Nanobody substitutions against a bacterial DUF559 domain-containing protein

The target is a bacterial DUF559 domain-containing protein: MTKNKIIPYKPYLKELARELRKNSTIAKVLLWEQIKARRLGFQFHRQVPMDNYIVDFYCHELMLAIEVDGSTHDDEEAVQLDLKRQQKLGNYGVKFLRFEDVDIKNNVENVVKYIEEYIREIE

The starting nanobody, numbered sequentially like the target: QVQLVESGGGLVQPGGRLRLSCAASGFSGPILAMQWYRQSPGTERELVAAILLSKGITDYGDSVKGRFTISRDNAKTTVYLEMNSLKPEDTATYYCSAYTSNFFYWGRGTQVTVSS

Computed backbone of the complex, before any changes:
Amino acid sequence: MTKNKIIPYKPYLKELARELRKNSTIAKVLLWEQIKARRLGFQFHRQVPMDNYIVDFYCHELMLAIEVDGSTHDDEEAVQLDLKRQQKLGNYGVKFLRFEDVDIKNNVENVVKYIEEYIREIE
Amino acid sequence: QVQLVESGGGLVQPGGRLRLSCAASGFSGPILAMQWYRQSPGTERELVAAILLSKGITDYGDSVKGRFTISRDNAKTTVYLEMNSLKPEDTATYYCSAYTSNFFYWGRGTQVTVSS
Repeated sequence: MTKNKIIPYKPYLKELARELRKNSTIAKVLLWEQIKARRLGFQFHRQVPMDNYIVDFYCHELMLAIEVDGSTHDDEEAVQLDLKRQQKLGNYGVKFLRFEDVDIKNNVENVVKYIEEYIREIE
Repeated sequence: QVQLVESGGGLVQPGGRLRLSCAASGFSGPILAMQWYRQSPGTERELVAAILLSKGITDYGDSVKGRFTISRDNAKTTVYLEMNSLKPEDTATYYCSAYTSNFFYWGRGTQVTVSS
């Protein structure tokens, strides 16, 4: 079982992650308060370096990343690039859930219910 | 609106040098880090260089380490890539990217071609 496998990452990302934790958006703070401290039964970490990127929240046991998006991706090129990033991390075994910033700010409880249901399906 | 604009690409002979620039504009908050990526047709984008803007900490892809240098301006809105000892395998579209607290942004790219 390799559910706690460490994905290598570029060293500069360690300090970038520290800066991102200091500069968390309201939506990321709201979601973190709901999932921290094993509140969903699993240990999540925030701003986790992987490869060349940082994911917003990650559970090693589930290999589950949760991302908070601040805008709709209307630019087709931007959507394709984001899919490639997700595919690259997916090659390590990482699964993704993505939520819009506004949906978290409007109803974080509904977002948490969705995450809980997803976890039940994959555990 | 939010823009990352690359410039300085072109055609150069092997062993030559180029300097790329990426200017960031329209951002409402601080940019935390900027990167250069490159992509050749049929390949995935690969990290070339990265810089943490606050502290100047840098990283490089293995294939360019020692030949390329990333730097930033004093305003921390422009980054540069000094490319020395260029090789045909450095031929690619070079993309700027930026991390903010909210999002990761891509530029549109600039072409670098290294051929005799």

All structures here are computed, and the effects on binding are predictions that have not been tested experimentally.

Leu52Val+Tyr99Phe+Thr100Leu+Phe103Val lowers predicted affinity relative to the starting nanobody, which remains the parent. In CDR2, the shorter Val52 touches target Tyr12 and Glu15 but gives up Leu16 and Glu19. In CDR3, Phe99 lacks the hydroxyl of Tyr99 and loses the hydrogen bond to the target's Ile54 backbone, while Leu100 and Val103 find no lasting contact. The pose also shifts, so no single loss can be blamed.

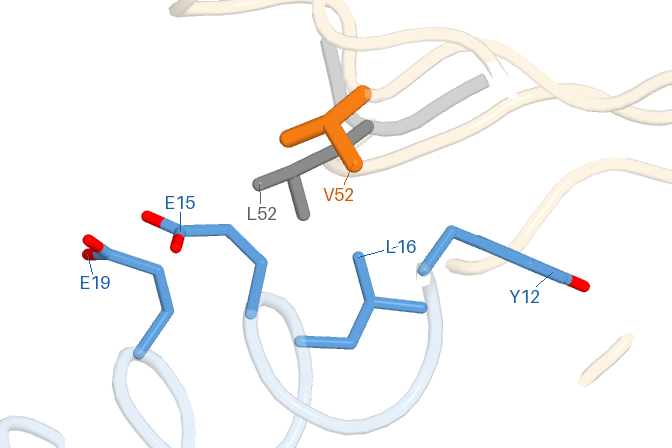
Leu52Val beside target Tyr12, Glu15, Leu16 and Glu19, with the old side chain gray, the new one orange and target residues blue. Throughout, dashed lines are the polar contacts of just the one model drawn; the description keeps to bonds found in a majority of the models.

With Leu52Tyr+Tyr99Gln, predicted affinity is much lower, and the complex cannot be modeled reliably. The parent's Leu52 lies against a target helix at Glu15, Leu16 and Glu19, where a tyrosine ring may be too bulky. Gln99 also removes an aromatic contact with target Leu16.

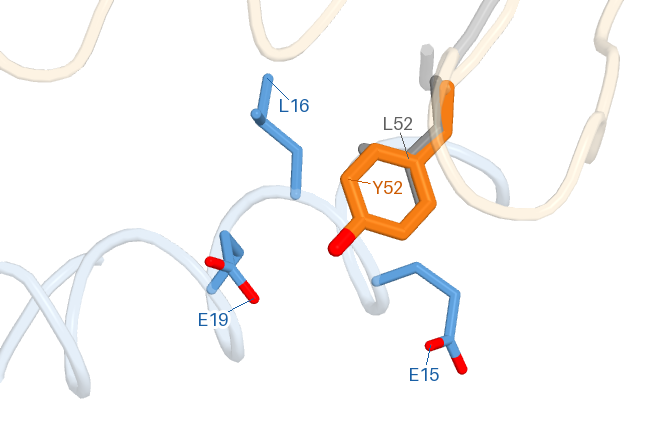
Leu52Tyr with target Glu15, Leu16 and Glu19.

Ile57Val+Tyr99Arg leaves predicted affinity about the same, and the parent stays. Val57 in CDR2 loses target Tyr12 and only grazes Glu15. Arg99 lies along target Leu16 and Leu20, but drops the backbone hydrogen bond and brings positive charge near Lys28. Either these losses matter little or the new contacts offset them.

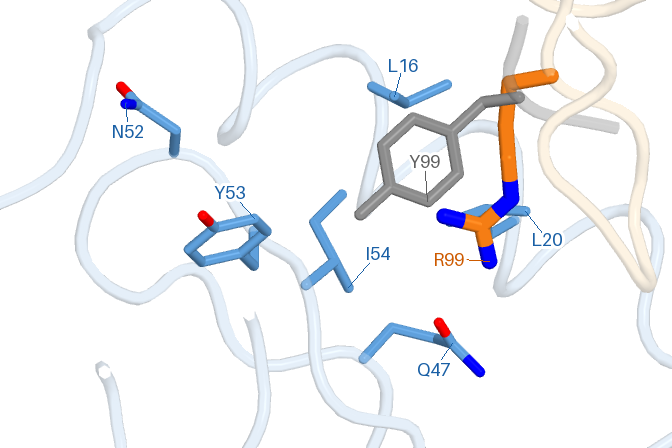
Tyr99Arg with target Leu16, Leu20, Tyr53 and Ile54.

For Leu32Phe+Tyr99Arg+Ser101Asn+Phe104Leu, predicted affinity is higher, and this variant becomes the parent. The larger Phe32 in CDR1 keeps target Leu16, Glu19 and Leu20 and extends to Asn23. Asn101 in CDR3 retains the main-chain hydrogen bond to target Lys28, while its amide suits the neighboring polar loop, where it bonds to the Asn23 backbone and rests against Thr25. Arg99 again sits near the like-charged Lys28, and Leu104 has no steady partner. Positions 32 and 101 are plausible sources of the gain, though neither is isolated.

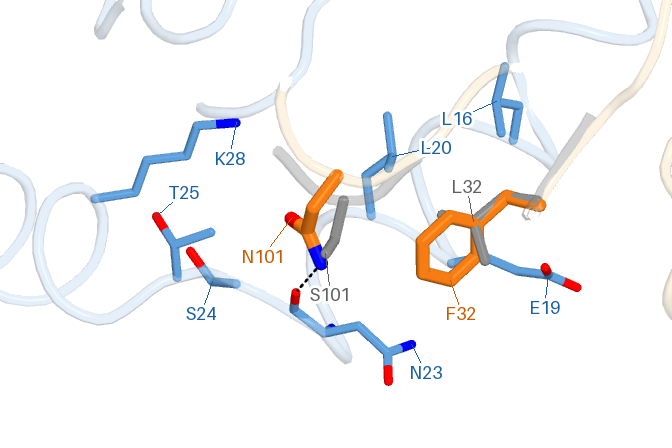
Leu32Phe and Ser101Asn with target Leu16, Glu19, Leu20, Asn23, Thr25 and Lys28.

Predicted affinity is far lower for Leu52Phe+Thr100Asn, which yields no dependable pose. The parent's Thr100 only brushes target Leu20, whereas Leu52 sits directly against the helix. Together with the tyrosine variant, this suggests that a ring fits poorly at 52, although both variants carry a second change.

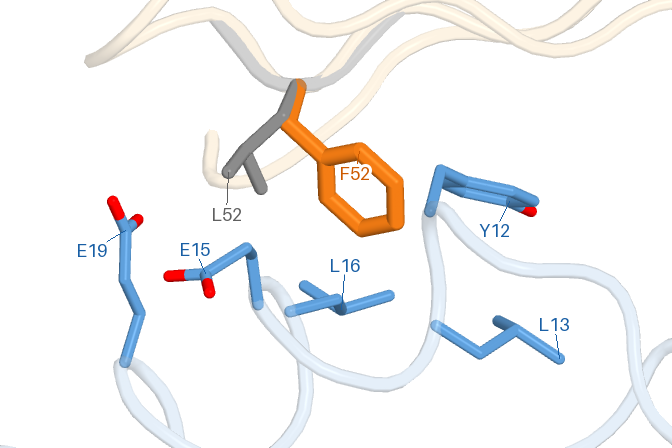
Leu52Phe, overlaid on the parent's pose, with target Tyr12, Glu15, Leu16 and Glu19.

Phe32Leu+Phe103Gly makes little difference to predicted affinity and is not kept. Leu32 still covers target Leu16, Glu19 and Leu20 but loses Asn23, and Gly103 gives up the ring's contacts with target Gly70, Thr72 and His73. Elsewhere, binder Asp62 gains a salt bridge to target Lys10. Neither ring seems essential here, although opposing effects could be canceling.

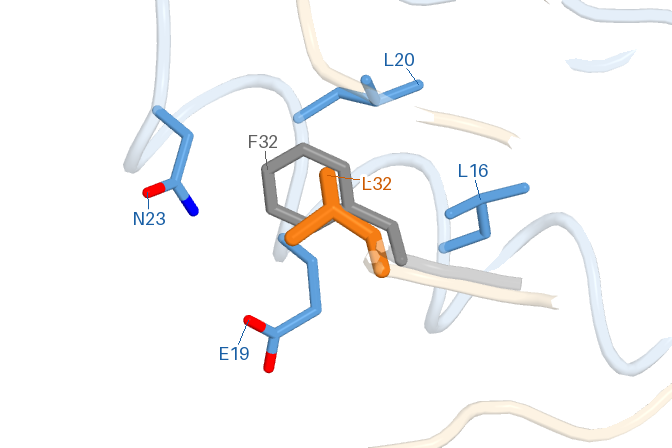
Phe32Leu with target Leu16, Glu19, Leu20 and Asn23.

Gly29Ser+Asn102Gln gives higher predicted affinity and is carried forward. Position 29 in CDR1 makes no regular target contact with either residue. Gln102 in CDR3 trades a hydrogen bond to target Lys28 for contact with Thr25, and binder Phe32 loses target Leu16. These contacts do not explain the gain. Replacing glycine might stiffen CDR1, but that is conjecture.

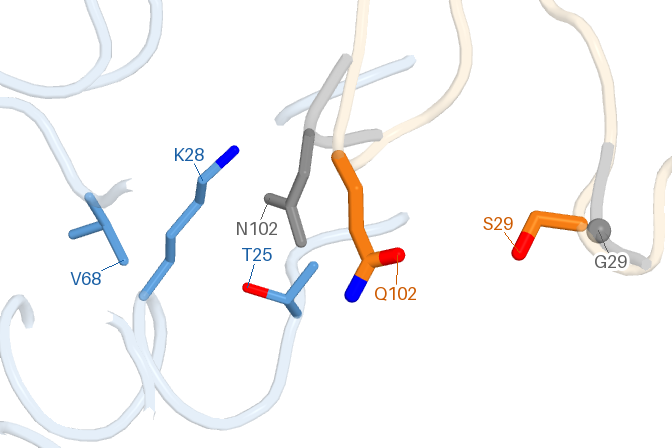
Asn102Gln and Gly29Ser with target Thr25, Lys28 and Val68.

Under Ser54Arg+Phe103Ala, predicted affinity is higher than the parent's, and both substitutions are kept. In CDR2, a serine hydrogen bond to target Glu19 becomes an arginine salt bridge, which suits this acidic stretch of helix. Binder Leu52 exchanges target Glu19 for Tyr12. Ala103 abandons the ring's contacts with target Gly70 and Ser71. The charge pair is the likelier benefit, but removing the ring could also contribute.

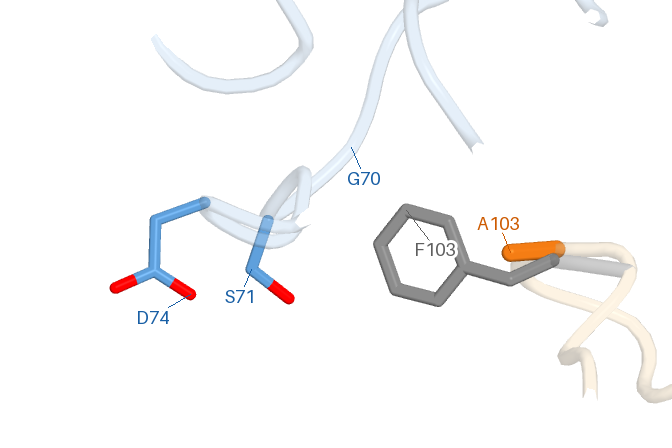
Phe103Ala with target Gly70, Ser71 and Asp74.

Leu52His+Asp59Ser+Arg99Asp+Asn101Gly has much lower predicted affinity, with no trustworthy model of the complex. His52 puts a polar ring where leucine meets target Tyr12 and Leu16. Ser59 in CDR2 replaces an aspartate that touches target Lys10 and hydrogen-bonds to the Tyr12 backbone. Gly101 removes the side chain facing target Asn23 and Thr25, and Asp99 reverses a charge. Any of these could matter.

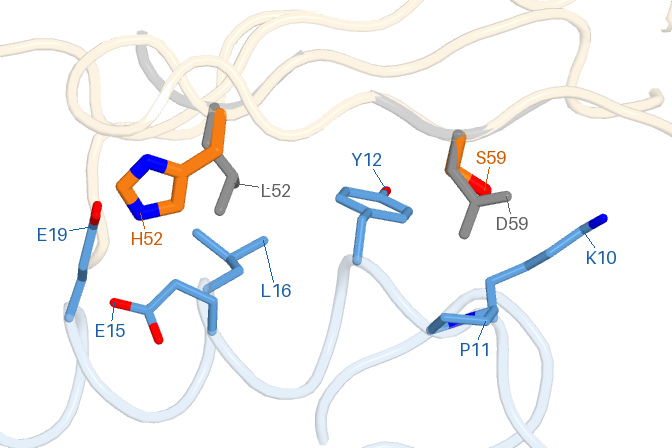
Asp59Ser and Leu52His, overlaid on the parent's pose, with target Lys10, Tyr12, Glu15 and Leu16.

Phe32Thr+Asn101Ser makes predicted affinity far lower. The small Thr32 touches target Leu16 and Glu19 but no longer reaches Leu20 or Asn23. Ser101 keeps the hydrogen bonds yet loses target Thr25. Further away, binder Gln35 and Leu52 both lose their hold on target Tyr12. Since the starting design accommodates Ser101, lost hydrophobic coverage at 32 is the stronger suspect.

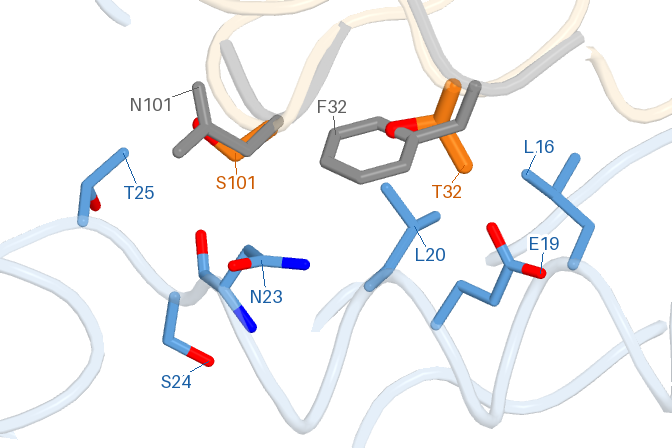
Asn101Ser and Phe32Thr with target Leu16, Glu19, Leu20, Asn23 and Thr25.

With Phe32Arg+Leu52Val+Asp59Asn+Arg99Tyr, predicted affinity is much lower and the binding mode is uncertain. Arg32 brings a charge to the site facing target Leu20, Val52 shortens a helix contact, and Asn59 removes the negative charge beside target Lys10. Tyr99 merely restores the starting residue. The other changes may each cost something, but they cannot be separated.

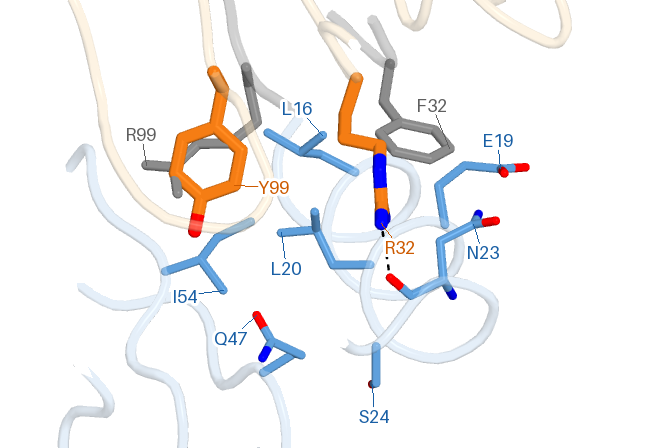
Phe32Arg and Arg99Tyr with target Leu16, Glu19, Leu20, Asn23 and Ile54.

Far lower predicted affinity also follows from Ala33Ile+Arg99Tyr, for which no convincing pose emerges. In the parent, the methyl group of Ala33 in CDR1 already touches target Leu16, so a branched isoleucine probably has too little room. Tyr99 contacts the same leucine in the starting design and could add to the crowding.

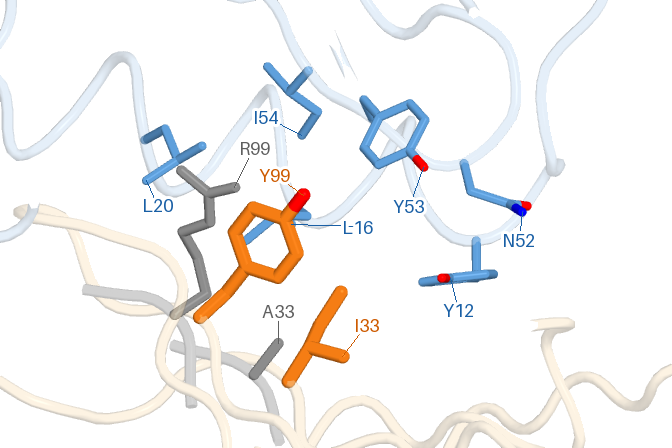
Arg99Tyr and Ala33Ile with target Tyr12, Leu16, Leu20 and Ile54.

Ala50Asn+Gln102Ala leads to lower predicted affinity. Asn50 in CDR2 still touches target Tyr12, but binder Leu52 loses that ring, and binder Leu47 and Asp59 lose their close contact with target Lys10. Position 102 is only lightly engaged before and after. A larger, polar residue at 50 may therefore unsettle the packing around the target tyrosine.

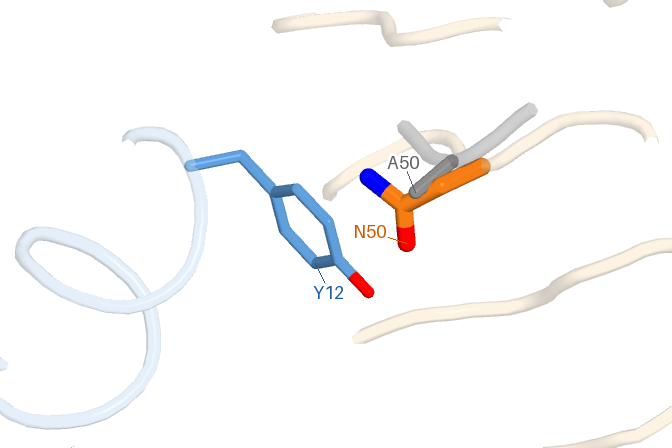
Ala50Asn with target Tyr12.

Predicted affinity is lower with Phe32Leu+Leu53Arg+Lys55Ser+Arg99Tyr. In CDR2, Ser55 cannot keep the lysine's salt bridge to target Glu15, and Arg53 finds no partner. Leu32 regains target Leu16 but loses Asn23, while Tyr99 recovers its hydrogen bond to the target's Ile54 backbone. Leu32 and Tyr99 are both starting residues, which makes the lost charge pair a reasonable, if unproven, explanation.

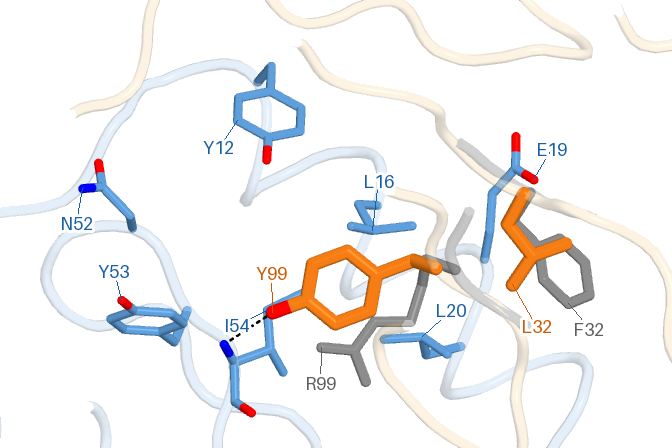
Phe32Leu and Arg99Tyr with target Leu16, Glu19, Leu20 and Ile54.

For Phe32Ile+Asn101Lys, predicted affinity is much lower. Like threonine, the beta-branched Ile32 touches target Leu16 and Glu19 but misses Leu20 and Asn23, so hydrophobicity alone seems insufficient. Lys101 lies against target Asn23 and Thr25, but loses the hydrogen bond to the Asn23 backbone and adds positive charge in the vicinity of Lys28. Binder Gln35 and Leu52 again lose their interactions with target Tyr12.

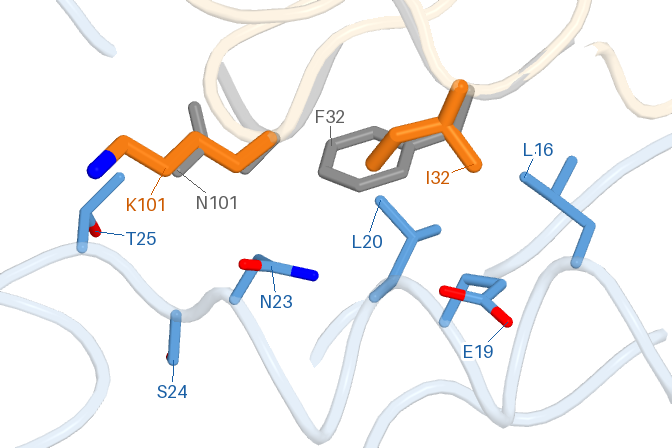
Asn101Lys and Phe32Ile with target Leu16, Glu19, Leu20, Asn23 and Thr25.

Arg54Lys+Asp59Leu results in far lower predicted affinity. The nanobody adopts a different pose, with Leu59 against target Tyr114 and Lys54 just brushing Glu121. Both the salt bridge to target Glu19 and the hydrogen bond to the Tyr12 backbone are gone. Lysine preserves the charge at 54, whereas a leucine side chain cannot hydrogen-bond, so losing Asp59 is probably the greater disruption.

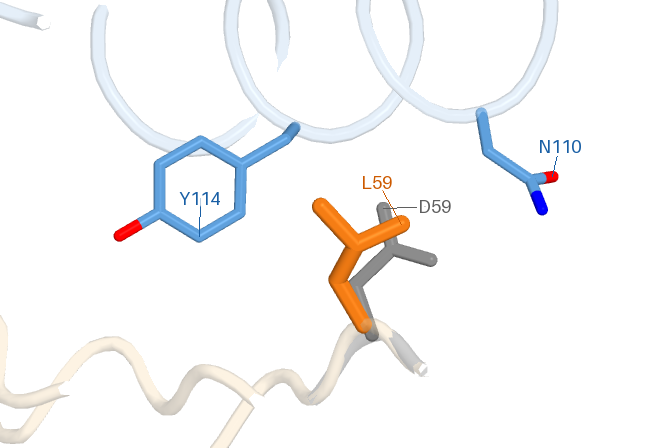
Asp59Leu with target Asn110 and Tyr114, the parent binder overlaid on the new pose.

With Lys55Trp+Arg99Leu+Asn101Arg+Tyr105Gly, predicted affinity is much lower, and the nanobody cannot be placed reliably. Trp55 removes the charge that pairs with target Glu15, and Arg101 puts a long, positive side chain where asparagine fits the target's Asn23 to Thr25 loop. Both are plausible liabilities. Positions 99 and 105 have little or no target contact in the parent, though glycine could loosen CDR3.

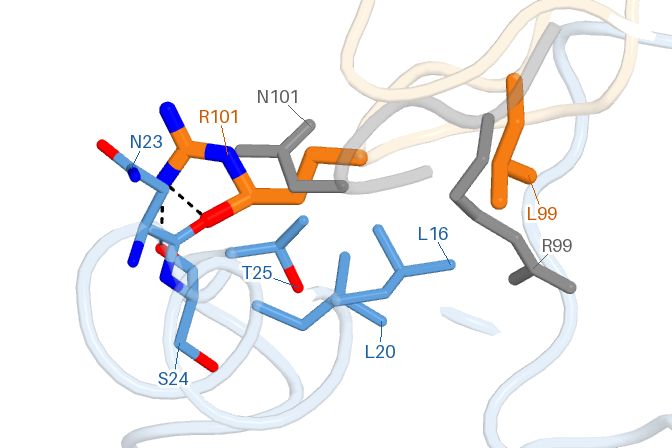
Asn101Arg and Arg99Leu with target Leu16, Leu20, Asn23 and Thr25.

The best design overall carries Gly29Ser+Leu32Phe+Ser54Arg+Tyr99Arg+Ser101Asn+Asn102Gln+Phe103Ala+Phe104Leu. Its predicted affinity is much higher than the starting nanobody's, and its interface is modeled with confidence.

Its sequence is: QVQLVESGGGLVQPGGRLRLSCAASGFSSPIFAMQWYRQSPGTERELVAAILLRKGITDYGDSVKGRFTISRDNAKTTVYLEMNSLKPEDTATYYCSARTNQALYWGRGTQVTVSS

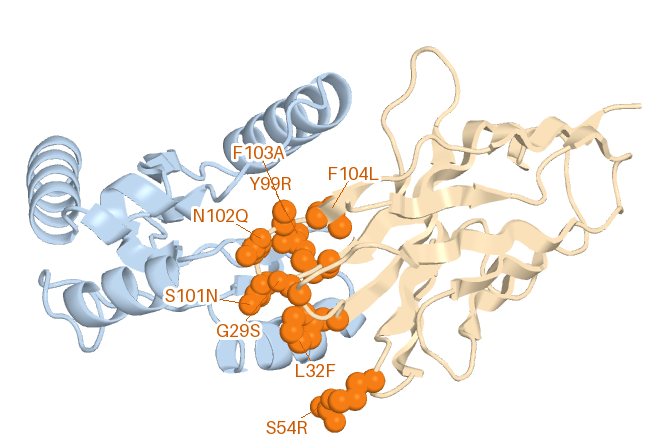
The final complex, with the target pale blue, the binder pale orange and side chains that differ from the start as orange spheres.

The predictions favor a binder that fits closely along the target helix from Tyr12 to Leu20, although every preference is inferred from combined substitutions. Small alanines at binder positions 33 and 50 sit against target Leu16 and Tyr12, with Leu52 spanning both. Binder position 32 seems to need enough hydrophobic reach to meet target Leu20, which phenylalanine and leucine provide. The helix's acidic residues suit positive partners, with binder Lys55 at target Glu15 and Arg54 at Glu19.

Polar contacts hold the ends. Binder Gln35 and Asp59 hydrogen-bond to target Tyr12 and the Tyr60 main chain to Lys10, while Asn101 engages the target's Asn23, Thr25 and Lys28. In the binder framework, Arg45 pairs with target Glu77 and joins Trp106 against Leu81. Binder positions 99 and 102 to 104 contribute little direct contact in the best design.

On the binder, the models argue against rings or valine at 52, larger residues at 33 or 50, beta-branched or charged residues at 32, long basic residues at 101, and giving up Asp59 or the positive charge at 55.